User: The target is an ester cyclase from Halomarina.

Target sequence: MAVTTRTNKEHIERFNREVFNGRNYDRIDELVTEDFVQHGAPGAGDIHGREAMKEYMMMLHSGFSDLESTVEAMVAEGDYVATRYTYRGTHDGEYMGIPPTDRPAEISGMVLSRVEDGKTAETWVEADMLGLLQQVGVVQMGERSPEPNH

Starting binder: GDPDDERVLRIPLSFLNFRPSARALGDDDLENLNPSQRDYLRMKIYLQERLLKKFKERKGLGPDDDGEVEISRKEFKEVMEELKKEFEEEKQ

Predicted structure:
């Protein structure tokens, strides 16, 4: 039966709802394996274990207190889920050593997740960090060529 | 090896398509970032610009193919490490 793939999608959605959006960091102990690894996290490098994942989430939320993540699409097979996200927030705290700019940002990302016995065991994260830094004004807005005007 | 490393996930190629807003960044564009932040950003842009193409090449797909691709955990890790290595070599 295909219960595992549907359950794995529901698990990823639960993490997004309760931890990423809901700020229930203690839920990570239930939803993430003890030997968890996250690869490619923006501004953090590889993250190992539940406590580091909590710290990472807290860092994100301290930089963007209204940060929300929307699931745009999901594909699941076996133990793997690939998810496209839109992240939205206002840069109202320090992030990656960059002081708050109070500017809004909206970027896309993709996460490949391996789920083991109902807990996330490993993730690979890619997000539009250039777009983020441009929207908050830290990196110059990229034009395809030097624009005479818009 | 690990049977999970051999499992494949069929994903839309659009999941691997990242398009940074700036095609060419000089030091002036990044002047508000410290050197570590600049290196990180350049590495991510390098990877994201090439990820889709690298998988297409591995699977024998042309540049105009836009369907799905089968990936395994092992392949994804290999591609990411290859691109990181290429970035470091070109940075020199």
């Amino acid at each position: 039966m295909a219960v595992t793939t549907r359950t794995n999608k529901e698990h990823i959605e639960r993490f997004n709802r309760e931890v990423f959006n809901g700020r229930n960091y203690d839920r990570i102990d239930e939803l993430v394996t003890e030997d968890f690894v996250q690869h490619g996290a923006p501004g953090a490098g590889d993250i190992h274990g539940r406590e580091a994942m909590k710290e990472y989430m807290m860092m994100l939320h301290s930089g963007f207190s209204d940060l929300e993540s929307t699931v745009e699409a999901m594909v699941a097979e076996g133990d793997y889920v690939a998810t496209r996200y839109t992240y939205r927030g206002t840069h109202d705290g320090e992030y990656m050593g960059i002081p708050p700019t109070d500017r809004p940002a909206e970027i896309s990302g993709m996460v490949l997740s391996r789920v083991e016995d109902g807990k996330t065991a490993e993730t690979w994260v890619e997000a539009d960090m250039l777009g983020l830094l441009q929207q908050v004004g830290v990196v110059q807005m990229g034009e395809r060529s030097p624009e005479p005007n818009h | 090896g690990d049977p999970d490393d051999e499992r494949v996930l069929r994903i839309p190629l659009s999941f691997l398509n990242f398009r940074p807003s700036a095609r060419a960044l000089g030091d002036d564009d990044l002047e508000n970032l410290n050197p570590s932040q600049r290196d990180y950003l350049r590495m991510k842009i390098y990877l994201q610009e090439r990820l889709l193409k690298k998988f297409k090449e591995r699977k024998g797909l042309g540049p105009d193919d836009d369907g799905e691709v089968e990936i395994s955990r092992k392949e994804f890790k290999e591609v990411m490490e290859e691109l990181k290595k290429e970035f470091e070599e070109e940075k020199q």

Reply: All the structures and binding effects here are computed rather than measured, so they may be mistaken.

User: The first step changes binder Lys44 to Gln. The lysine, in the first helix, forms a salt bridge with target Glu126. What happens?

Reply: The design ranks about the same, so Lys44 stays. Glutamine hydrogen-bonds to the backbone of target Ala127 and rests against Met129, which may make up for the lost charge pair.

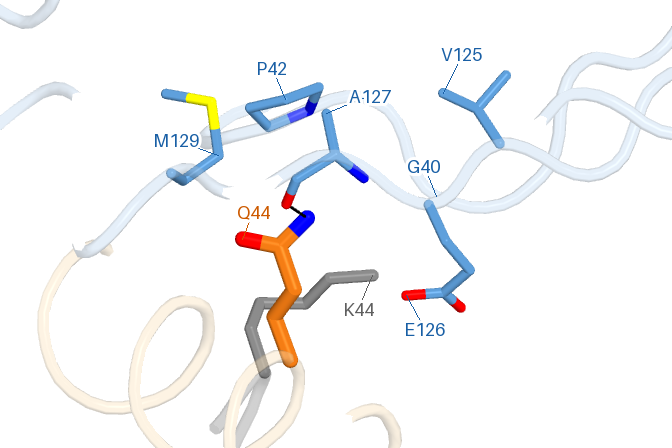
Lys44 to Gln near target Glu126, Ala127 and Met129, with the old side chain gray, the new one orange and target residues blue. Each close-up shows one of several predicted models, with close polar atoms joined by dashes; the text counts only contacts that most of the models share.

User: What about Leu9 to Lys, Leu25 to Glu and Leu33 to Val together? Leu9, on a strand, covers target Val75, Ala76, Glu77, Tyr80 and Ala82. In a binder loop, Leu25 meets target Leu130, and Leu33 meets Leu133, Val138 and Val139.

Reply: That is a large predicted loss, and the set is dropped. No reliable binding arrangement emerges. Placing charges against largely nonpolar patches could be costly, but the three effects cannot be separated.

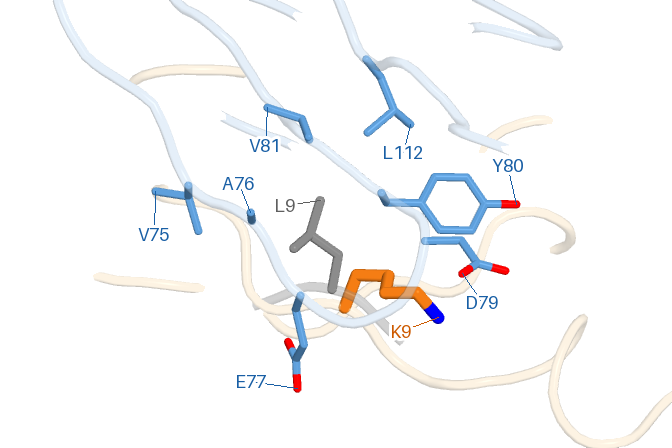
Leu9 to Lys beside target Val75, Ala76, Glu77 and Tyr80.

User: And Arg73 to Lys? From the second helix, the arginine lies against target Tyr80 and Trp124 and pairs with Glu122, close to the like-charged Arg114.

Reply: The calculation has no real preference, and Arg73 remains. Lysine keeps the same partners, although binder Lys77 loses touch with target Trp124. Either long, positive side chain seems to serve.

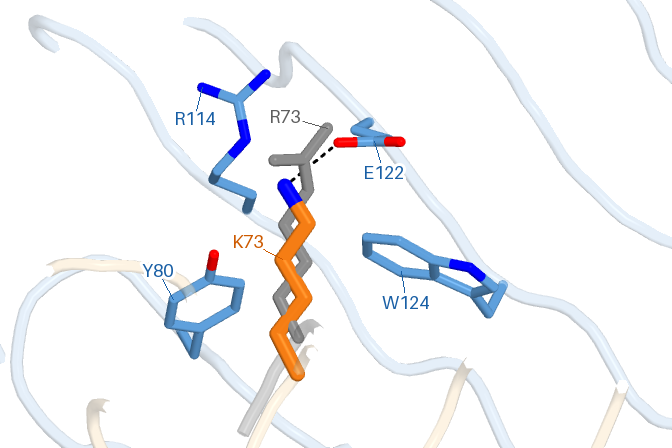
Arg73 to Lys among target Tyr80, Arg114, Glu122 and Trp124.

User: Next come Arg10 to Leu, Phe15 to Gln and Phe76 to Leu. Arg10 grazes target Val75 and Glu77. Phe15 nestles among target Ala73, Ala82, Thr83, Arg84 and Met110, and Phe76 against Met110, Leu112 and Trp124.

Reply: The calculation strongly disfavors this variant and cannot place it with confidence, so it is discarded. Removing two aromatic rings from the target's sheet plausibly leaves gaps, though no mutation is isolated.

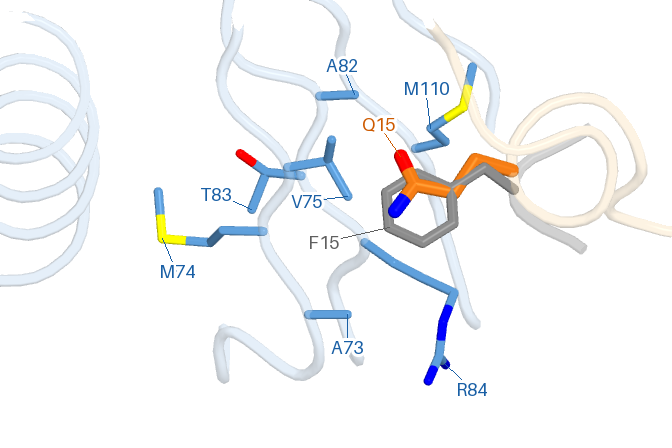
Phe15 to Gln near target Ala73, Ala82, Arg84 and Met110.

User: How does Ser21 to Tyr fare? This loop serine has no consistent contact with the target.

Reply: It makes little predicted difference and is not kept. Tyrosine finds no steady partner either. Binder Arg23 and Leu25 reach target Met141, while contacts with target Met110, Val139 and Gln140 are lost elsewhere, perhaps an even trade.

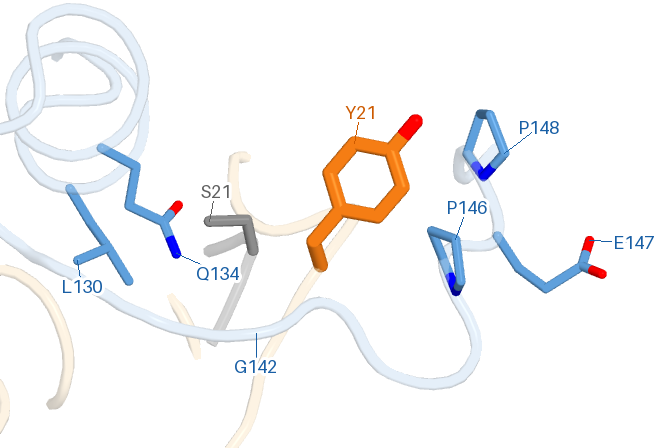
Ser21 to Tyr with target Leu130, Gln134 and Gly142.

User: What about Asn34 to Pro, just before the first helix? The asparagine also lacks a regular partner on the target.

Reply: This is expected to be a stronger binder and becomes the best design so far. Proline sits against target Gly97. Binder Leu33 gains target Ile98, and binder Gln37 and Leu41 settle against Met96, while some contacts with target Val138 to Gln140 fall away. The rigid ring may steady the approach to the helix and seat it against the target's Met96 loop.

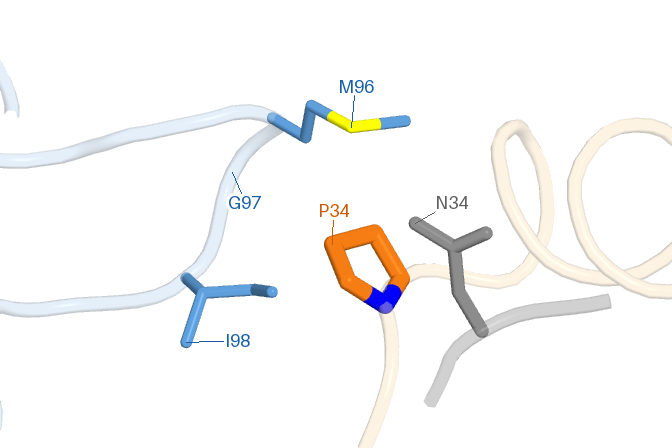
Asn34 to Pro beside target Met96, Gly97 and Ile98.

User: With Pro34 in place, what does Leu41 to His do? This first-helix leucine contacts target Met96, Met129 and Leu133.

Reply: It ranks far worse, so leucine stays. Histidine keeps only Met96 of the three, and a new hydrogen bond from binder Ser21 to target Gln134 does not compensate. A flat, polar ring probably fits this oily cluster poorly.

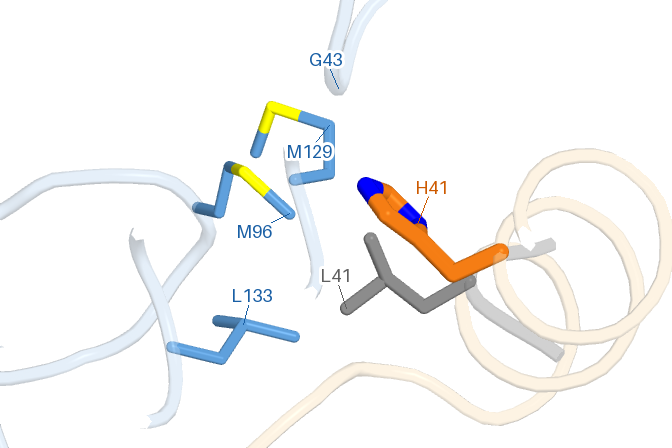
Leu41 to His among target Met96, Met129 and Leu133.

User: And Lys44 to Asn? The lysine still pairs with target Glu126.

Reply: The result is a poorer predicted binder and is set aside. Asparagine only brushes target Glu126, Ala127 and Met129, and binder Gln48 loses a hydrogen bond to the backbone of Met129. Glutamine gave up the charge without penalty in the starting design, so the likelier problem is that asparagine is too short to make replacement contacts.

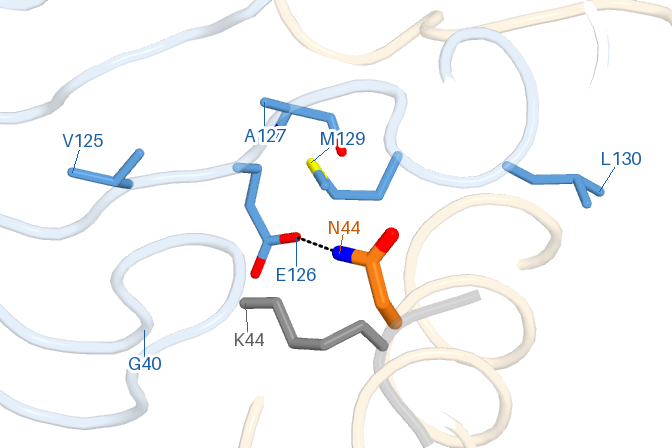
Lys44 to Asn near target Glu126, Ala127 and Met129.

User: The next step pairs Leu16 to Asp with Leu25 to Phe. Both loop leucines make only light contact, Leu16 with target Arg84 and Met110, and Leu25 with Leu130.

Reply: A much weaker binder is expected, and neither mutation is kept. The modelled complex is too uncertain to read. Such light contacts don't explain the loss, though the leucines might help shape the binder's own loop.

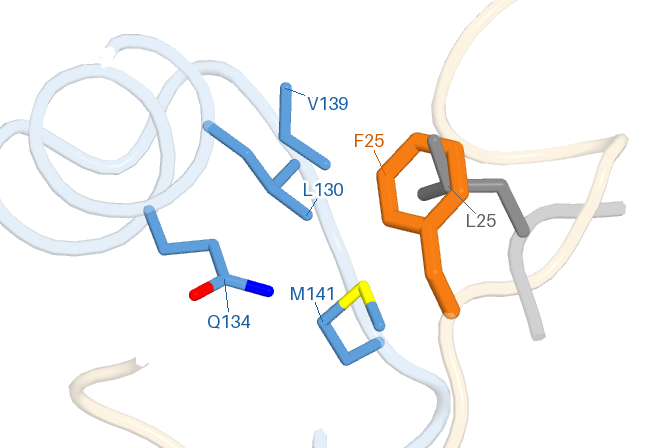
Leu25 to Phe near target Leu130, Gln134, Val139 and Met141.

User: What about Leu16 to Gln, Ser21 to Pro and Pro34 to Gln? Leu16 skims target Arg84 and Met110, Ser21 now rests on Leu130, and Pro34 on Gly97.

Reply: Together they rank far worse, with no dependable placement on the target, and are dropped. The set undoes the helpful Pro34, constrains the backbone at position 21 and again makes position 16 polar. Any of these could contribute.

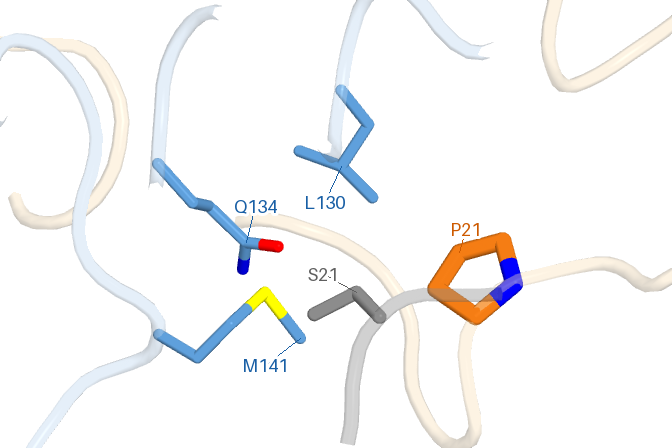
Ser21 to Pro near target Leu130, Gln134 and Met141.

User: And Glu49 to Leu, in the first helix? The glutamate just reaches target Leu130.

Reply: The ranking is essentially unchanged, and Glu49 stays. Leucine gets no firmer hold on target Leu130, so the position seems too peripheral for a nonpolar side chain to pay off.

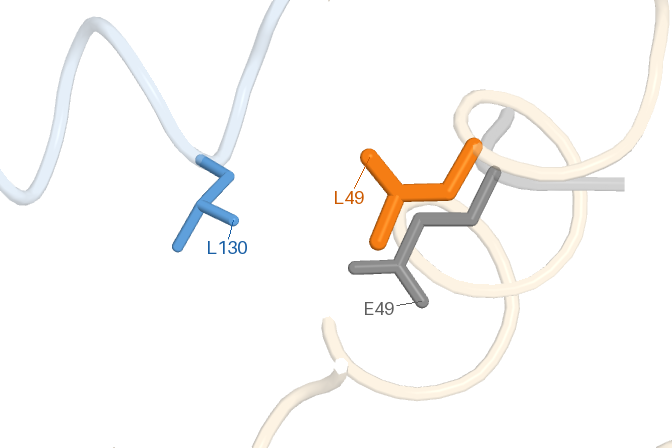
Glu49 to Leu near target Leu130.

User: Now take Phe18 to Leu, Leu30 to Asn and Gln37 to Leu. Phe18, in a loop, lies against target Gly109, Glu126 and Ala127. Leu30 lightly touches target Leu133 and Val139, and Gln37 leans on Met96.

Reply: The predicted loss is large, so all three are left behind. No trustworthy complex is obtained. Three separate contact sites change at once, and the cause remains unresolved.

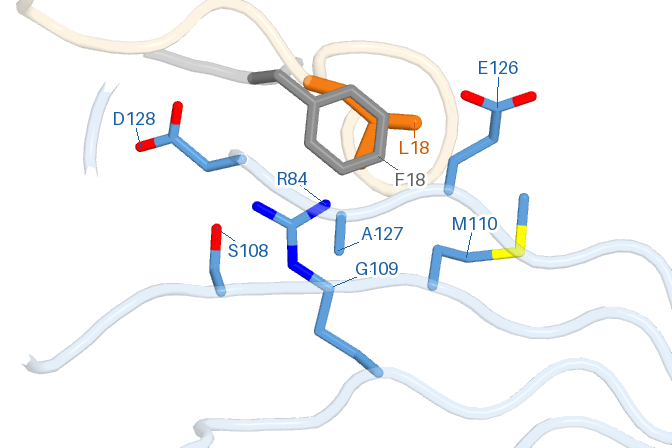
Phe18 to Leu near target Gly109, Glu126 and Ala127.

User: What about Phe18 to Ile with Leu25 to His? Phe18 has those same partners, and Leu25 is only just in contact with target Leu130.

Reply: The pair is favored by the calculation, giving a new best design so far. Ile18 lies along target Glu126, Ala127 and Asp128, and its backbone hydrogen-bonds to Ser108. His25 meets target Leu130 more fully, and binder Arg19 reaches Asp128. The loop may fit more closely, although neither mutation can be credited alone. Position 18 evidently need not be aromatic.

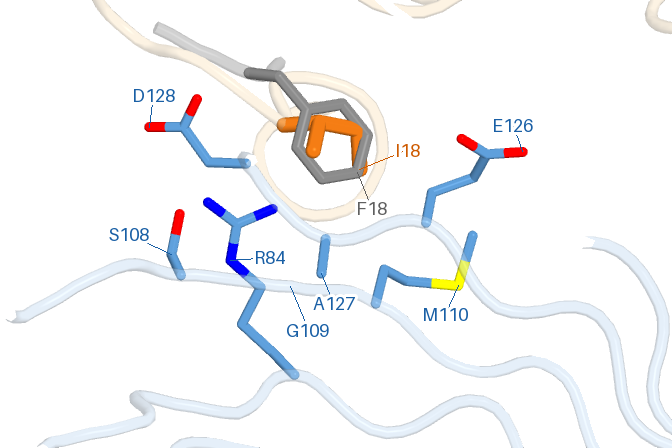
Phe18 to Ile near target Ser108, Glu126, Ala127 and Asp128.

User: From there, how do Ser14 to Glu, Arg23 to Gln and Leu33 to Val fare? All are in loops. Ser14 hydrogen-bonds through its backbone to target Arg84, Arg23 grazes Arg144, and Leu33 contacts Ile98 and Leu133.

Reply: They bring a predicted gain, and all three are carried forward. Glu14 keeps the backbone bond, Gln23 rests against target Met141, and Val33 only brushes Leu133 and Val138. Binder Arg7 also gains a salt bridge with target Asp79. Removing a positive charge near target Arg144 may help, but the credit cannot be divided. Val33 appeared in an earlier, disfavored set, so its companions or the surrounding design seem to matter.

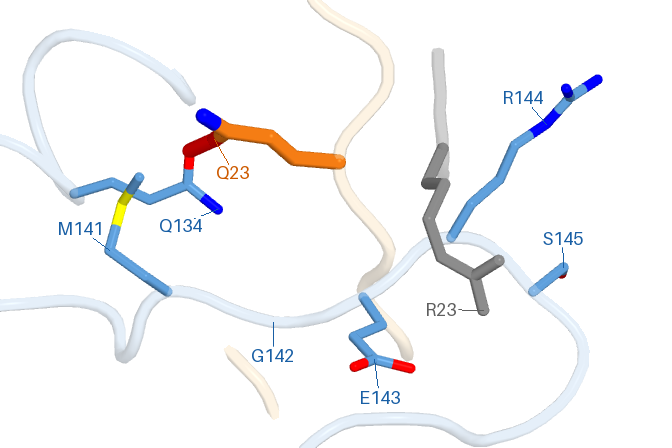
Arg23 to Gln near target Met141 and Arg144.

User: And Glu31 to Arg, Leu41 to Arg and Phe76 to Ile? Glu31 has no lasting target contact. Leu41 sits among target Met96, Met129 and Leu133, and Phe76 against Met110, Leu112 and Trp124.

Reply: This is a far poorer predicted binder, with no credible docked arrangement, and it is not adopted. A charge in the nonpolar cluster around position 41 is a plausible cause, given the histidine result, but losing the Phe76 ring could also matter.

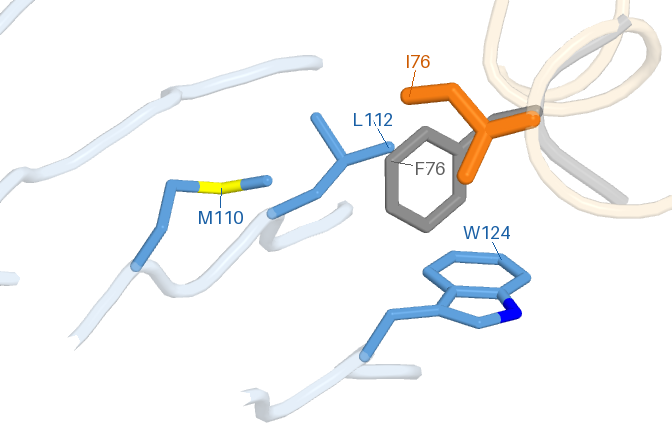
Phe76 to Ile, laid onto the earlier design's pose, beside target Met110, Leu112 and Trp124.

User: Which design comes out best overall?

Reply: The one combining Ser14 to Glu, Phe18 to Ile, Arg23 to Gln, Leu25 to His, Leu33 to Val and Asn34 to Pro. It ranks far better than the start, and its interface is predicted with confidence.

Final sequence: GDPDDERVLRIPLEFLNIRPSAQAHGDDDLENVPPSQRDYLRMKIYLQERLLKKFKERKGLGPDDDGEVEISRKEFKEVMEELKKEFEEEKQ

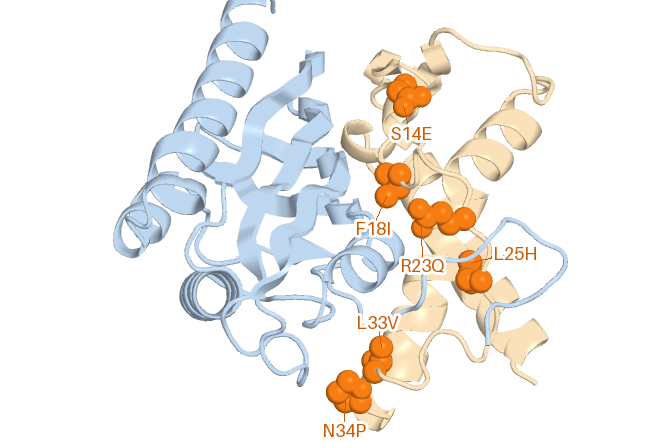
The final complex, with the target pale blue, the binder pale orange and side chains that differ from the start as orange spheres.

User: So what does this target want from a binder?

Reply: The predictions favor nonpolar coverage of two areas. Binder Leu9, Phe15 and Phe76 cover the target's sheet around Val75, Ala82, Met110 and Trp124, although they were only changed in combinations. Binder Leu41 fills the cluster of target Met96, Met129 and Leu133, with Pro34 against the neighboring loop. Single mutations support both leucine at 41 and proline at 34.

Around these areas, the predictions favor long polar side chains: lysine or glutamine at binder position 44, near target Glu126, and arginine or lysine at 73, by target Glu122. In the final model, binder Arg7 and Arg19 pair with target Asp79 and Asp128, while Gln48 hydrogen-bonds to Glu126 and the nearby backbone. The binder's long loop is favored with Ile18 and His25 as a pair, and with Glu14, Gln23 and Val33 as a group.

The calculations argue against a polar residue at binder position 41 or a short one at 44. More tentatively, they discourage polar replacements for Leu9, Phe15 or Leu16 and a smaller residue at 76. Tyrosine at 21 and leucine at 49 bring no predicted benefit.